# A nanobody against a DUF6714 family protein, replacement by replacement

Our target is a DUF6714 family protein from Enterobacter bugandensis, or possibly one domain of it: MKKSIIVCMIHSAFNHPYVNLDHSEEWIRQLTPKAFSYYLPAYLKLIIDHYYDIDALTDTIISMLTPSLTNGSPRKTWINKNLNYFDIKQKEIIALALQYIYKQHSDQNAYHALNVYWNNFLGDKKRDNSEIYA

Our starting binder is a nanobody of 115 residues: EVQLVESGGGLVQAGESLRLSCAASGSISGAEFSGWYRQPPGKQREGVAAIFSDGSTNYAESVKGRFAISKANAKNTVYLQMNSLRPEDTAVYYCKVQLSFRAYWGQGTQVTVSS

A model of the two together, with the target as the first chain:
């Protein structure tokens, strides 16, 4: 998939990814689930456009999309709340963005996110598995 | 707060083996995954191997069948067994541990494979 196609899909699914971004990992890690959902389209575009310039930020953003395999943790509770802010179409686009990042850069955070959860939104059979991790 | 120290790098000849170790200063049993990355001379850093909390693994195509990642949670240590080494495996090798929303990285260990 071309970079321009995935960026266009992000714009379409989330209205407009233009926001003023804070590039601080500390600021991002302090976001509420709702605030993170608001900024995510812009962070995905930033990762796709500038992957090699922002490597540490990429790890933070993708880890906040990745359901924890550890049951009952505060991290899992936070992530499950965040995932509820996205509709099925938006989740498909997030999954496609993660697939692009993995295929282009061999990103292991993206691989992990896809394997644990986001592969469910690729192809013809889409469903939300967040309840499985609750 | 978690410090990672790689060891086991060095100069070897093609076809030989090395075992890299990554010792963590704290528990890594709760990690989402642990992995190895490498940066070849004049190239960008690339993923090599990862081991996830469920015990599953992922490898770069260029190392499948030659490299094996493992971990010992009781020792807070991640290993990379590198067999059948090639000159193109020459790189600085970095350990990474993903704990929740924070990634921890080691300082790297040099691996040089001569023909």
């Amino acid at each position: 998939m071309k970079k321009s196609i995935i960026v266009c899909m992000i714009h379409s699914a989330f209205n407009h990814p233009y926001v003023n971004l804070d590039h601080s990992e500390e600021w991002i890690r302090q976001l509420t689930p709702k605030a993170f959902s608001y900024y995510l389209p812009a962070y995905l575009k930033l990762i796709i456009d500038h992957y090699y310039d922002i490597d540490a930020l990429t790890d933070t953003i993708i880890s906040m999309l990745t359901p924890s395999l550890t049951n009952g943790s505060p991290r899992k509770t936070w992530i499950n709340k965040n995932l509820n802010y996205f509709d099925i179409k938006q989740k498909e686009i997030i999954a496609l963005a993660l697939q692009y990042i993995y295929k282009q850069h061999s990103d292991q955070n993206a691989y992990h996110a896809l394997n644990v959860y986001w592969n469910n939104f690729l192809g013809d059979k889409k469903r939300d598995n967040s309840e499985i991790y609750a | 707060e978690v410090q990672l120290v790689e060891s086991g790098g060095g100069l070897v000849q093609a076809g030989e083996s090395l075992r890299l170790s990554c010792a963590a200063s704290g528990s890594i049993s709760g990690a989402e995954f642990s992995g190895w990355y490498r940066q070849p001379p004049g190239k960008q850093r690339e993923g090599v191997a990862a081991i996830f909390s469920d015990g599953s693994t992922n490898y770069a195509e260029s190392v499948k069948g030659r490299f094996a990642i493992s971990k010992a949670n009781a020792k807070n240590t991640v290993y990379l067994q590198m067999n059948s080494l090639r000159p193109e495996d020459t790189a600085v090798y970095y350990c990474k541990v993903q704990l929740s929303f924070r990634a921890y990285w080691g300082q790297g260990t040099q691996v040089t494979v001569s023909s």

The site is mostly helical. At the outset, the nanobody's CDR1, CDR2 and framework gather around the target's Gln108, Tyr111 and His112, while CDR3 lies against the target's Asp59, Ser63 and Met64 and hydrogen bonds to its Asn109. Nearby, the nanobody's framework meets the target's Tyr52 and Asp55.

Nothing here is measured: the structures are computed, and every effect on binding is a model's guess, presumably a reasonable one. We number residues sequentially along each chain, without an antibody numbering scheme. Every replacement is in the nanobody, and each mutant is built from and compared with the best design so far, the incumbent.

## S100D

We begin in CDR3, where S100D is predicted to improve binding greatly. The original serine only grazes the target's Ser63. Aspartate instead lies against the target's Arg75 and forms a salt bridge with it, and the binder's Glu32 and Phe101 now reach that arginine too. A negative side chain facing a positive one plausibly helps settle the loop. This mutant becomes the incumbent.

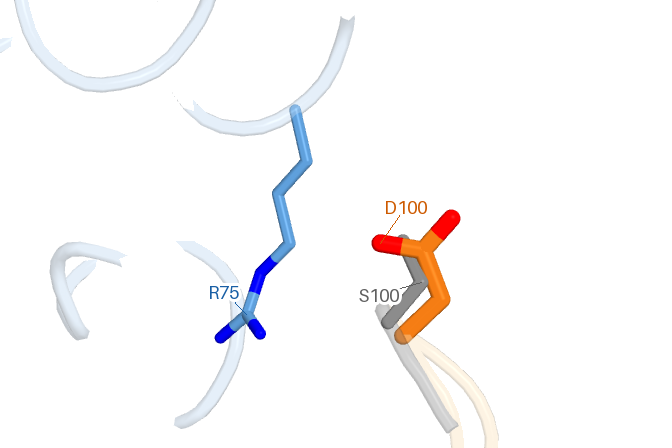
S100D beside the target's Arg75, with the old side chain in gray, the new one in orange and target residues in blue. Each close-up shows one of several predicted models, with close polar atoms joined by dashes; the description keeps to bonds found in a majority of the models.

## S53E

With S53E, in CDR2, predicted binding is reduced. Locally, the replacement looks attractive: serine hardly reaches the target's Leu69, whereas glutamate hydrogen bonds to the target's Ser68 and Thr70 and pairs with its Arg75.

But look across the interface. Despite some new packing, the binder's Phe33 leaves the target's His112, its Tyr37 leaves Gln108, and its Lys96 loses the hydrogen bond to Asn109. The new bonds may come at the price of a poorer overall fit. We keep Ser53.

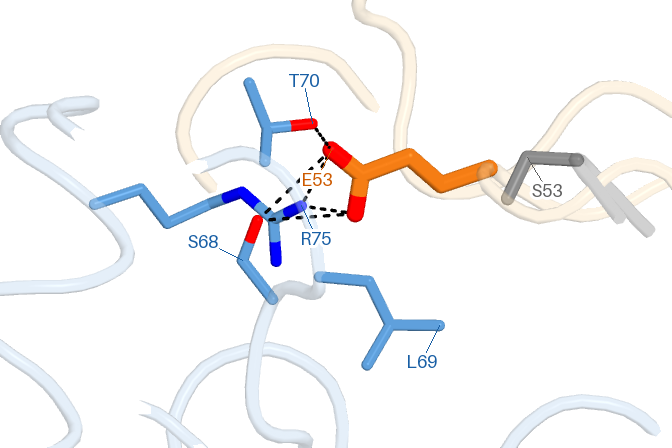
S53E with the target's Ser68, Leu69, Thr70 and Arg75.

## F101V

Back in CDR3, F101V is predicted to impair binding. In the incumbent, phenylalanine rests among the target's Arg29, Ser63, Met64, Arg75, Trp78 and Ile79. Valine keeps much of that contact but falls short of Trp78 and Ile79, and the binder's framework Trp105 loses its hydrogen bond to the target's Asp59. Valine is hydrophobic too, but probably too small to fill this space. Phe101 stays.

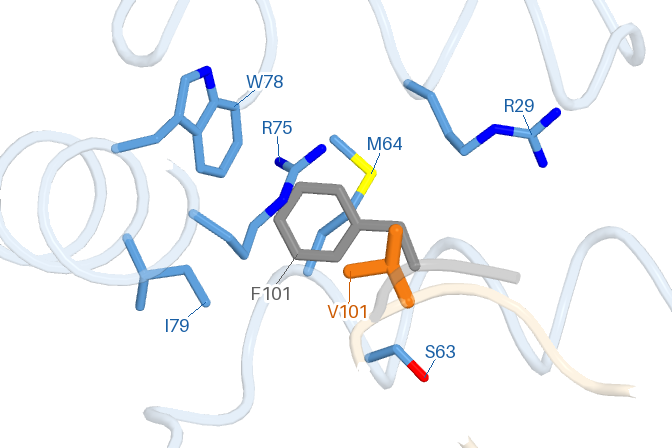
F101V among the target's Arg29, Ser63, Met64, Arg75, Trp78 and Ile79.

## F52M/T57K

The CDR2 pair F52M/T57K sharply reduces predicted binding. Beforehand, the binder's Phe52 lies against the target's Tyr111 and His112, and its Thr57 just brushes Tyr111. The mutant cannot be placed reliably, so we have no new contacts to read. Trading a flat ring for flexible methionine could weaken the aromatic packing, but the added lysine could also be responsible. Neither replacement is kept.

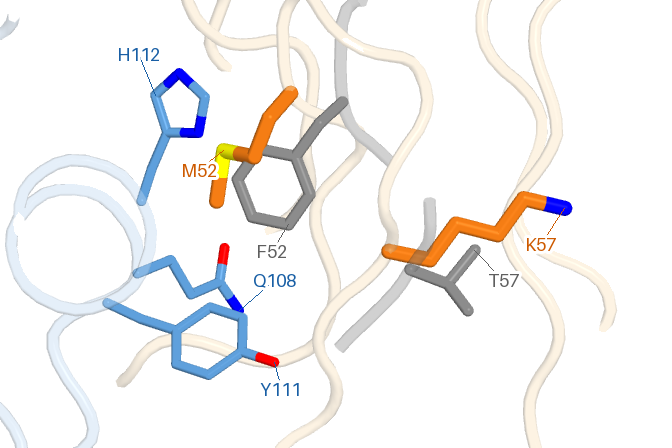
F52M/T57K near the target's Gln108, Tyr111 and His112.

## F52L/N58D

Predicted binding also falls steeply with F52L/N58D, again in CDR2. Leucine removes the ring that meets the target's Tyr111 and His112. Aspartate puts a charge in place of an asparagine that touches the target's Tyr111 and hydrogen bonds to its Tyr102 and Gln108. Once more, no trustworthy pose emerges. This mutant and the previous one both lack Phe52, which suggests that the ring matters, although neither tests it alone. The incumbent stands.

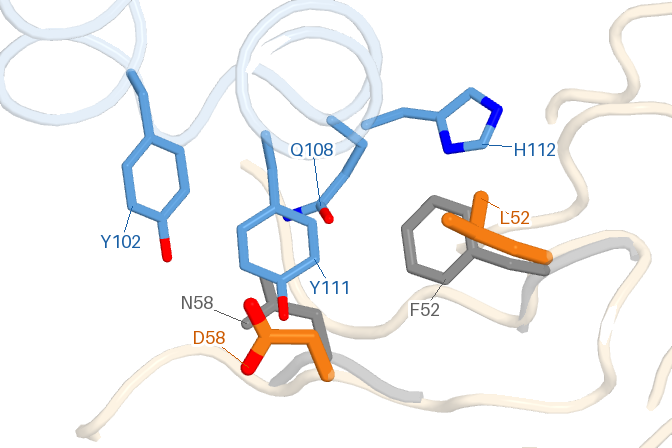
F52L/N58D laid onto the earlier design's pose, with the target's Tyr102, Gln108, Tyr111 and His112.

## R102V

R102V, in CDR3, is predicted to impair binding severely. The binder's arginine sits close to the target's Arg29, so we might expect relief from removing a positive charge, and valine does settle against Arg29. Yet farther away, the binder's Phe33 loses the target's His112, and its Lys96 no longer hydrogen bonds to Asn109. Perhaps a short, branched side chain shifts the loop, though the local contacts do not explain so large a drop. We retain the arginine.

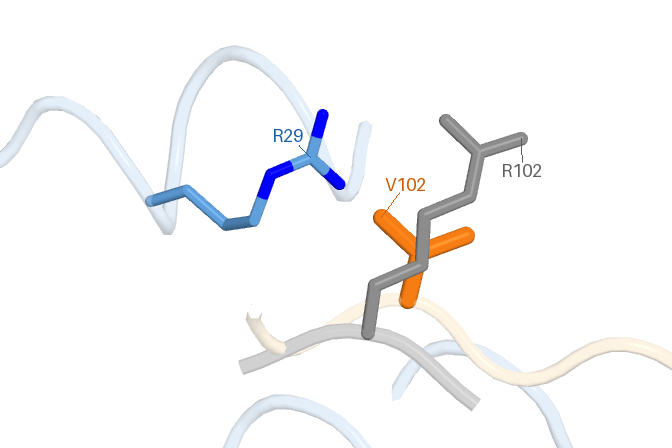
R102V beside the target's Arg29.

## F33V/N58Q

Predicted binding is improved by F33V/N58Q, which spans CDR1 and CDR2. Valine keeps phenylalanine's contacts with the target's Gln108 and His112 but lets go of Asn109. Glutamine still meets the target's Tyr111, without asparagine's hydrogen bonds to Tyr102 and Gln108.

Meanwhile, the backbone of the binder's Trp36 and Ala49 now hydrogen bonds to the target's Gln108, and the binder's Gln98 reaches Ser63. One reading is that Gln108 seats more snugly against the nanobody. We cannot divide the credit between the replacements, and both enter the new incumbent.

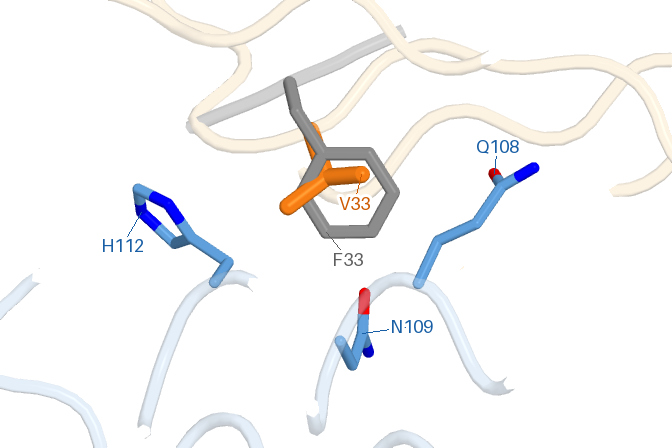
F33V, from F33V/N58Q, with the target's Gln108, Asn109 and His112.

## A50G/Q58Y

In CDR2, A50G/Q58Y lowers predicted binding. Alanine's methyl group rests on the target's Gln108, and glycine all but loses that contact. Tyrosine covers more surface than glutamine, adding the target's Tyr102 and Gln108 to Tyr111. The missing methyl, a more flexible backbone or crowding by the new ring could each outweigh that gain. We stay with Ala50 and Gln58.

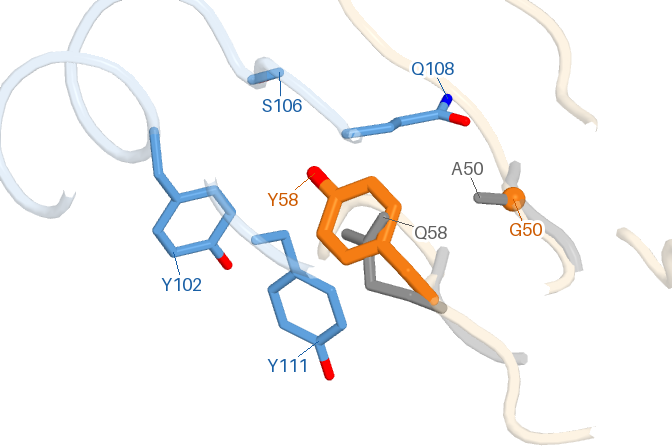
A50G/Q58Y with the target's Tyr102, Ser106, Gln108 and Tyr111.

## E32Q/F101W

E32Q/F101W is predicted to improve binding. In CDR1, glutamine gives up glutamate's salt bridge to the target's Arg75 and only skims His112. In CDR3, tryptophan keeps phenylalanine's packing against the target's Arg29, Ser63, Met64, Arg75 and Trp78, though not Ile79, and its backbone hydrogen bond moves from the target's Thr60 to Arg29.

The broader ring may suit this space, or the binder's Asp100 may be a sufficient partner for Arg75 without a second acid. The pair cannot tell us which, and we carry both replacements forward.

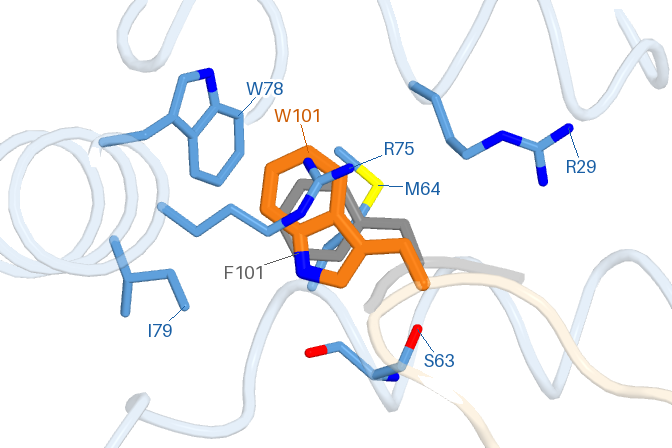
F101W, from E32Q/F101W, among the target's Arg29, Ser63, Met64, Arg75, Trp78 and Ile79.

## R102Y

With R102Y, predicted binding is essentially unchanged. Tyrosine lies against the target's Arg29, as the binder's arginine does, and removes the clash of like charges. That repulsion therefore seems to cost little. Recalling valine, tested in an earlier incumbent, we can infer that size or shape matters more than charge at this CDR3 position. The incumbent keeps Arg102.

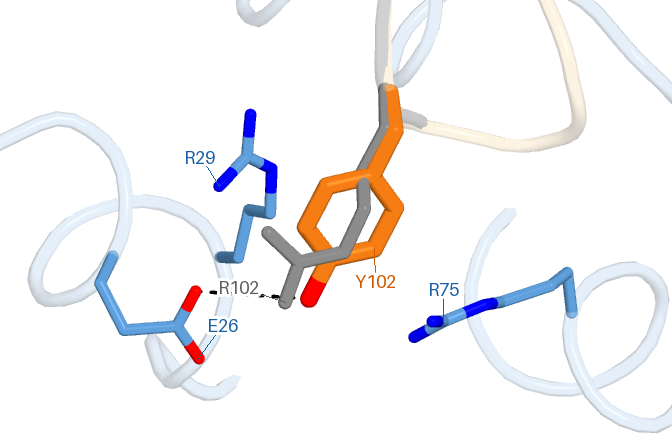
R102Y near the target's Glu26, Arg29 and Arg75.

## A50T

The single CDR2 replacement A50T is predicted to impair binding. Threonine preserves alanine's packing on the target's Gln108 and adds a hydrogen bond to it, while the binder's Gln58 gains one to the target's Tyr102. These contacts do not account for the loss. Possibly the spot is too tight for a branched side chain, or burying a hydroxyl costs more than its bond returns. Alanine remains.

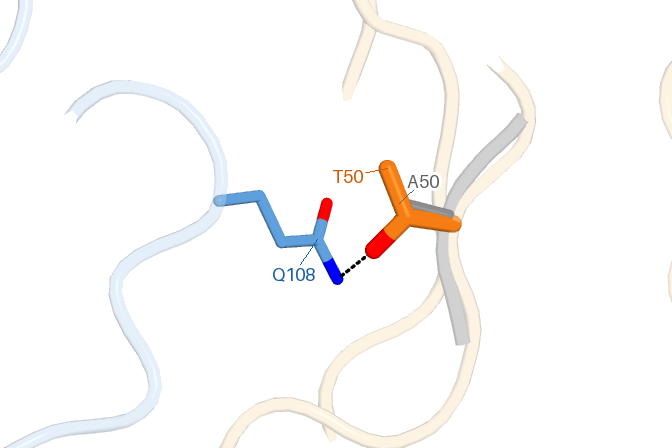
A50T beside the target's Gln108.

## D100E

Lengthening the CDR3 acid with D100E makes no appreciable difference to predicted binding. Glutamate still lies against the target's Arg75, but without aspartate's salt bridge. So that exact pairing looks dispensable, and a negative side chain in contact with the arginine may be enough. We keep Asp100.

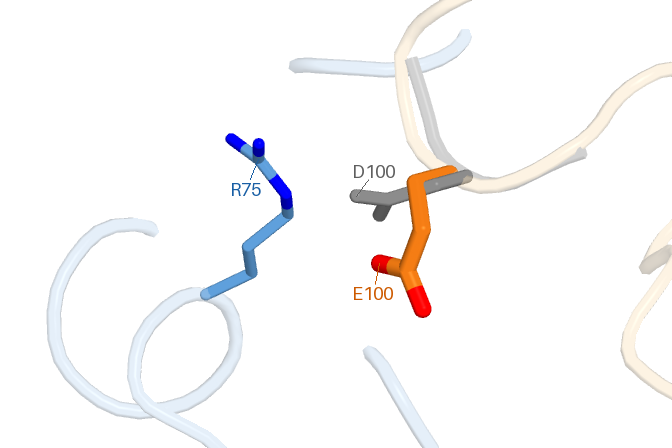
D100E beside the target's Arg75.

## D100Y/R102H

Predicted binding is reduced with D100Y/R102H, both in CDR3. Tyrosine abandons the target's Arg75 and only grazes Ser63, while histidine scarcely reaches the target's Arg29. The losses spread: the binder's Lys96 no longer bonds to the target's Asn109, its Gln98 leaves Ser63, and its Trp101 leaves Trp78. The loop appears to loosen, though either replacement could be the cause. Both are dropped.

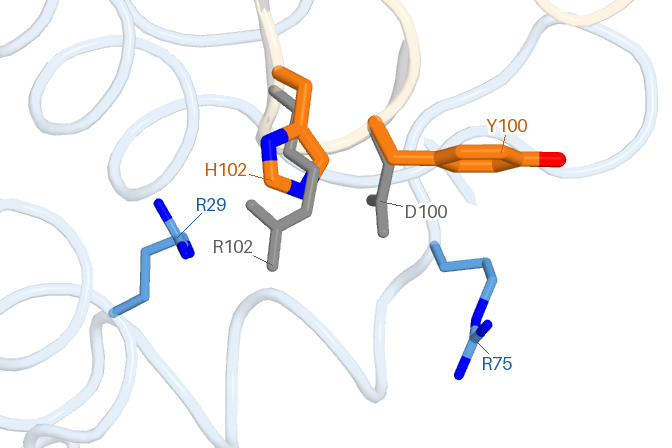
D100Y/R102H with the target's Arg29 and Arg75.

## G35F/D100S

For G35F/D100S, we see a large reduction in predicted binding. The binder's Gly35, in CDR1, lies at the edge of contact with the target's Gln108, where a phenyl ring may not fit. Serine, in CDR3, removes the acid that pairs with the target's Arg75. No reliable pose is available to inspect. Since the starting design docks with Ser100, suspicion falls partly on the ring, but the effects are not separated. The incumbent holds.

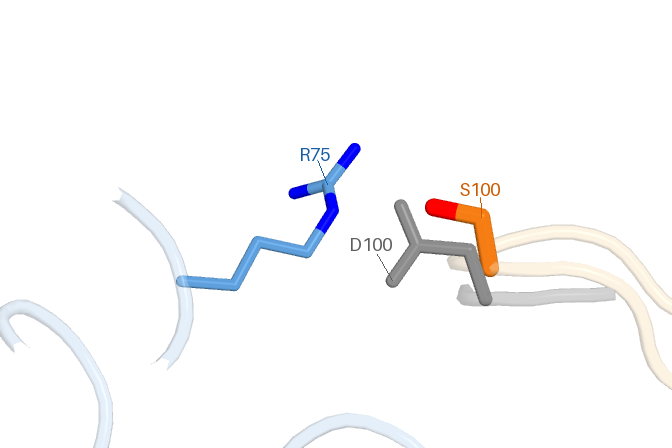
D100S, from G35F/D100S, laid onto the earlier design's pose beside the target's Arg75.

## Q58L/W101F

Q58L/W101F leaves predicted binding about where it is. In CDR2, leucine meets the target's Tyr111 just as glutamine does. In CDR3, phenylalanine trades the target's Trp78 for Ile79 and loses the backbone hydrogen bond to Arg29, while the backbone of the binder's Gly47 gains one to the target's Ser106. Unless opposing effects cancel, position 58 need not be polar and either ring serves at 101. We keep Gln58 and Trp101.

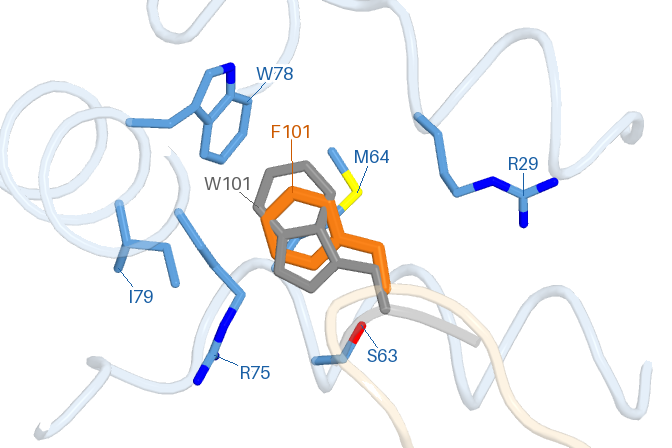
W101F, from Q58L/W101F, among the target's Arg29, Ser63, Met64, Arg75, Trp78 and Ile79.

## G35R

On its own, G35R is predicted to impair binding drastically. A long, charged side chain replaces the CDR1 glycine next to the target's Gln108, and the mutant has no dependable placement. Arginine and phenylalanine differ in chemistry but share bulk, so the simplest inference is that this position has little room. Gly35 stays.

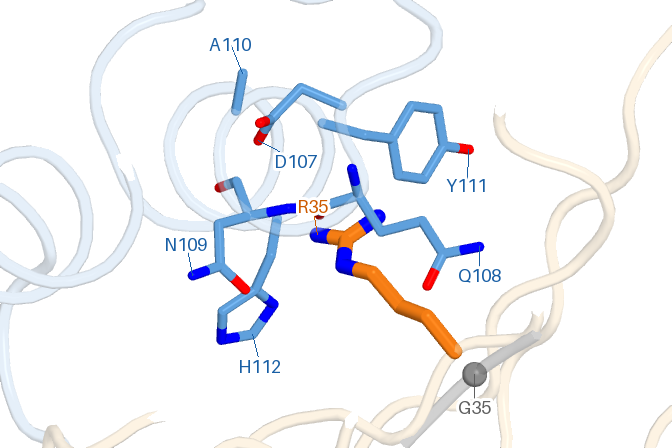
G35R laid onto the earlier design's pose, with the target's Asp107, Gln108, Asn109, Ala110, Tyr111 and His112.

## What this target wants from a binder

The best design overall carries E32Q/F33V/N58Q/S100D/F101W. Its interface is modelled with confidence, and its predicted binding is greatly improved over the start.

Here is its sequence: EVQLVESGGGLVQAGESLRLSCAASGSISGAQVSGWYRQPPGKQREGVAAIFSDGSTQYAESVKGRFAISKANAKNTVYLQMNSLRPEDTAVYYCKVQLDWRAYWGQGTQVTVSS

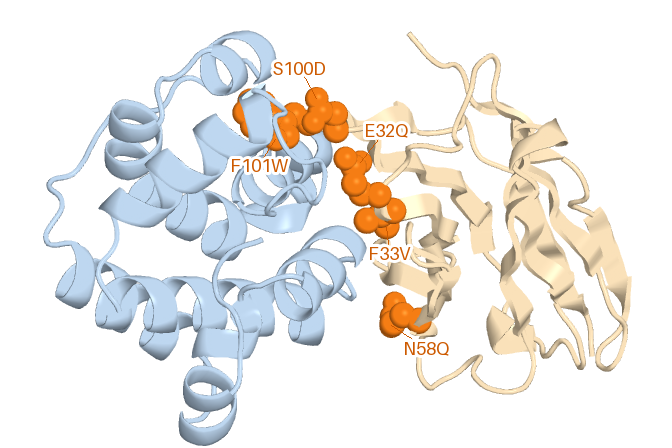
The final complex, with the target in pale blue, the binder in pale orange and the side chains that differ from the start as orange spheres.

In CDR3, the predictions favor an acid at position 100 against the target's Arg75, and a large aromatic at 101 reaching past the target's Met64 toward Trp78. At 102 they favor arginine or tyrosine beside the target's Arg29. They also favor preserving the hydrogen bond from the binder's Lys96 to the target's Asn109, which disappears in several mutants with reduced predicted binding. The salt bridges from the binder's Lys96 and Arg45 to the target's Asp59 and Asp55 remain in the final model, though neither is tested directly.

Around the target's Gln108, the predictions favor small binder residues: glycine at 35, alanine at 50, and valine at 33, which is tested only together with Gln58. Against the target's Tyr111 and His112, they appear to favor keeping the binder's Phe52, with glutamine or leucine at 58 beside Tyr111.

They disfavor bulk at 35, threonine at 50, glutamate at 53, and valine at 101 or 102. Above all, they favor the fit of the whole interface over any local gain, since an extra hydrogen bond or salt bridge can accompany weaker predicted binding.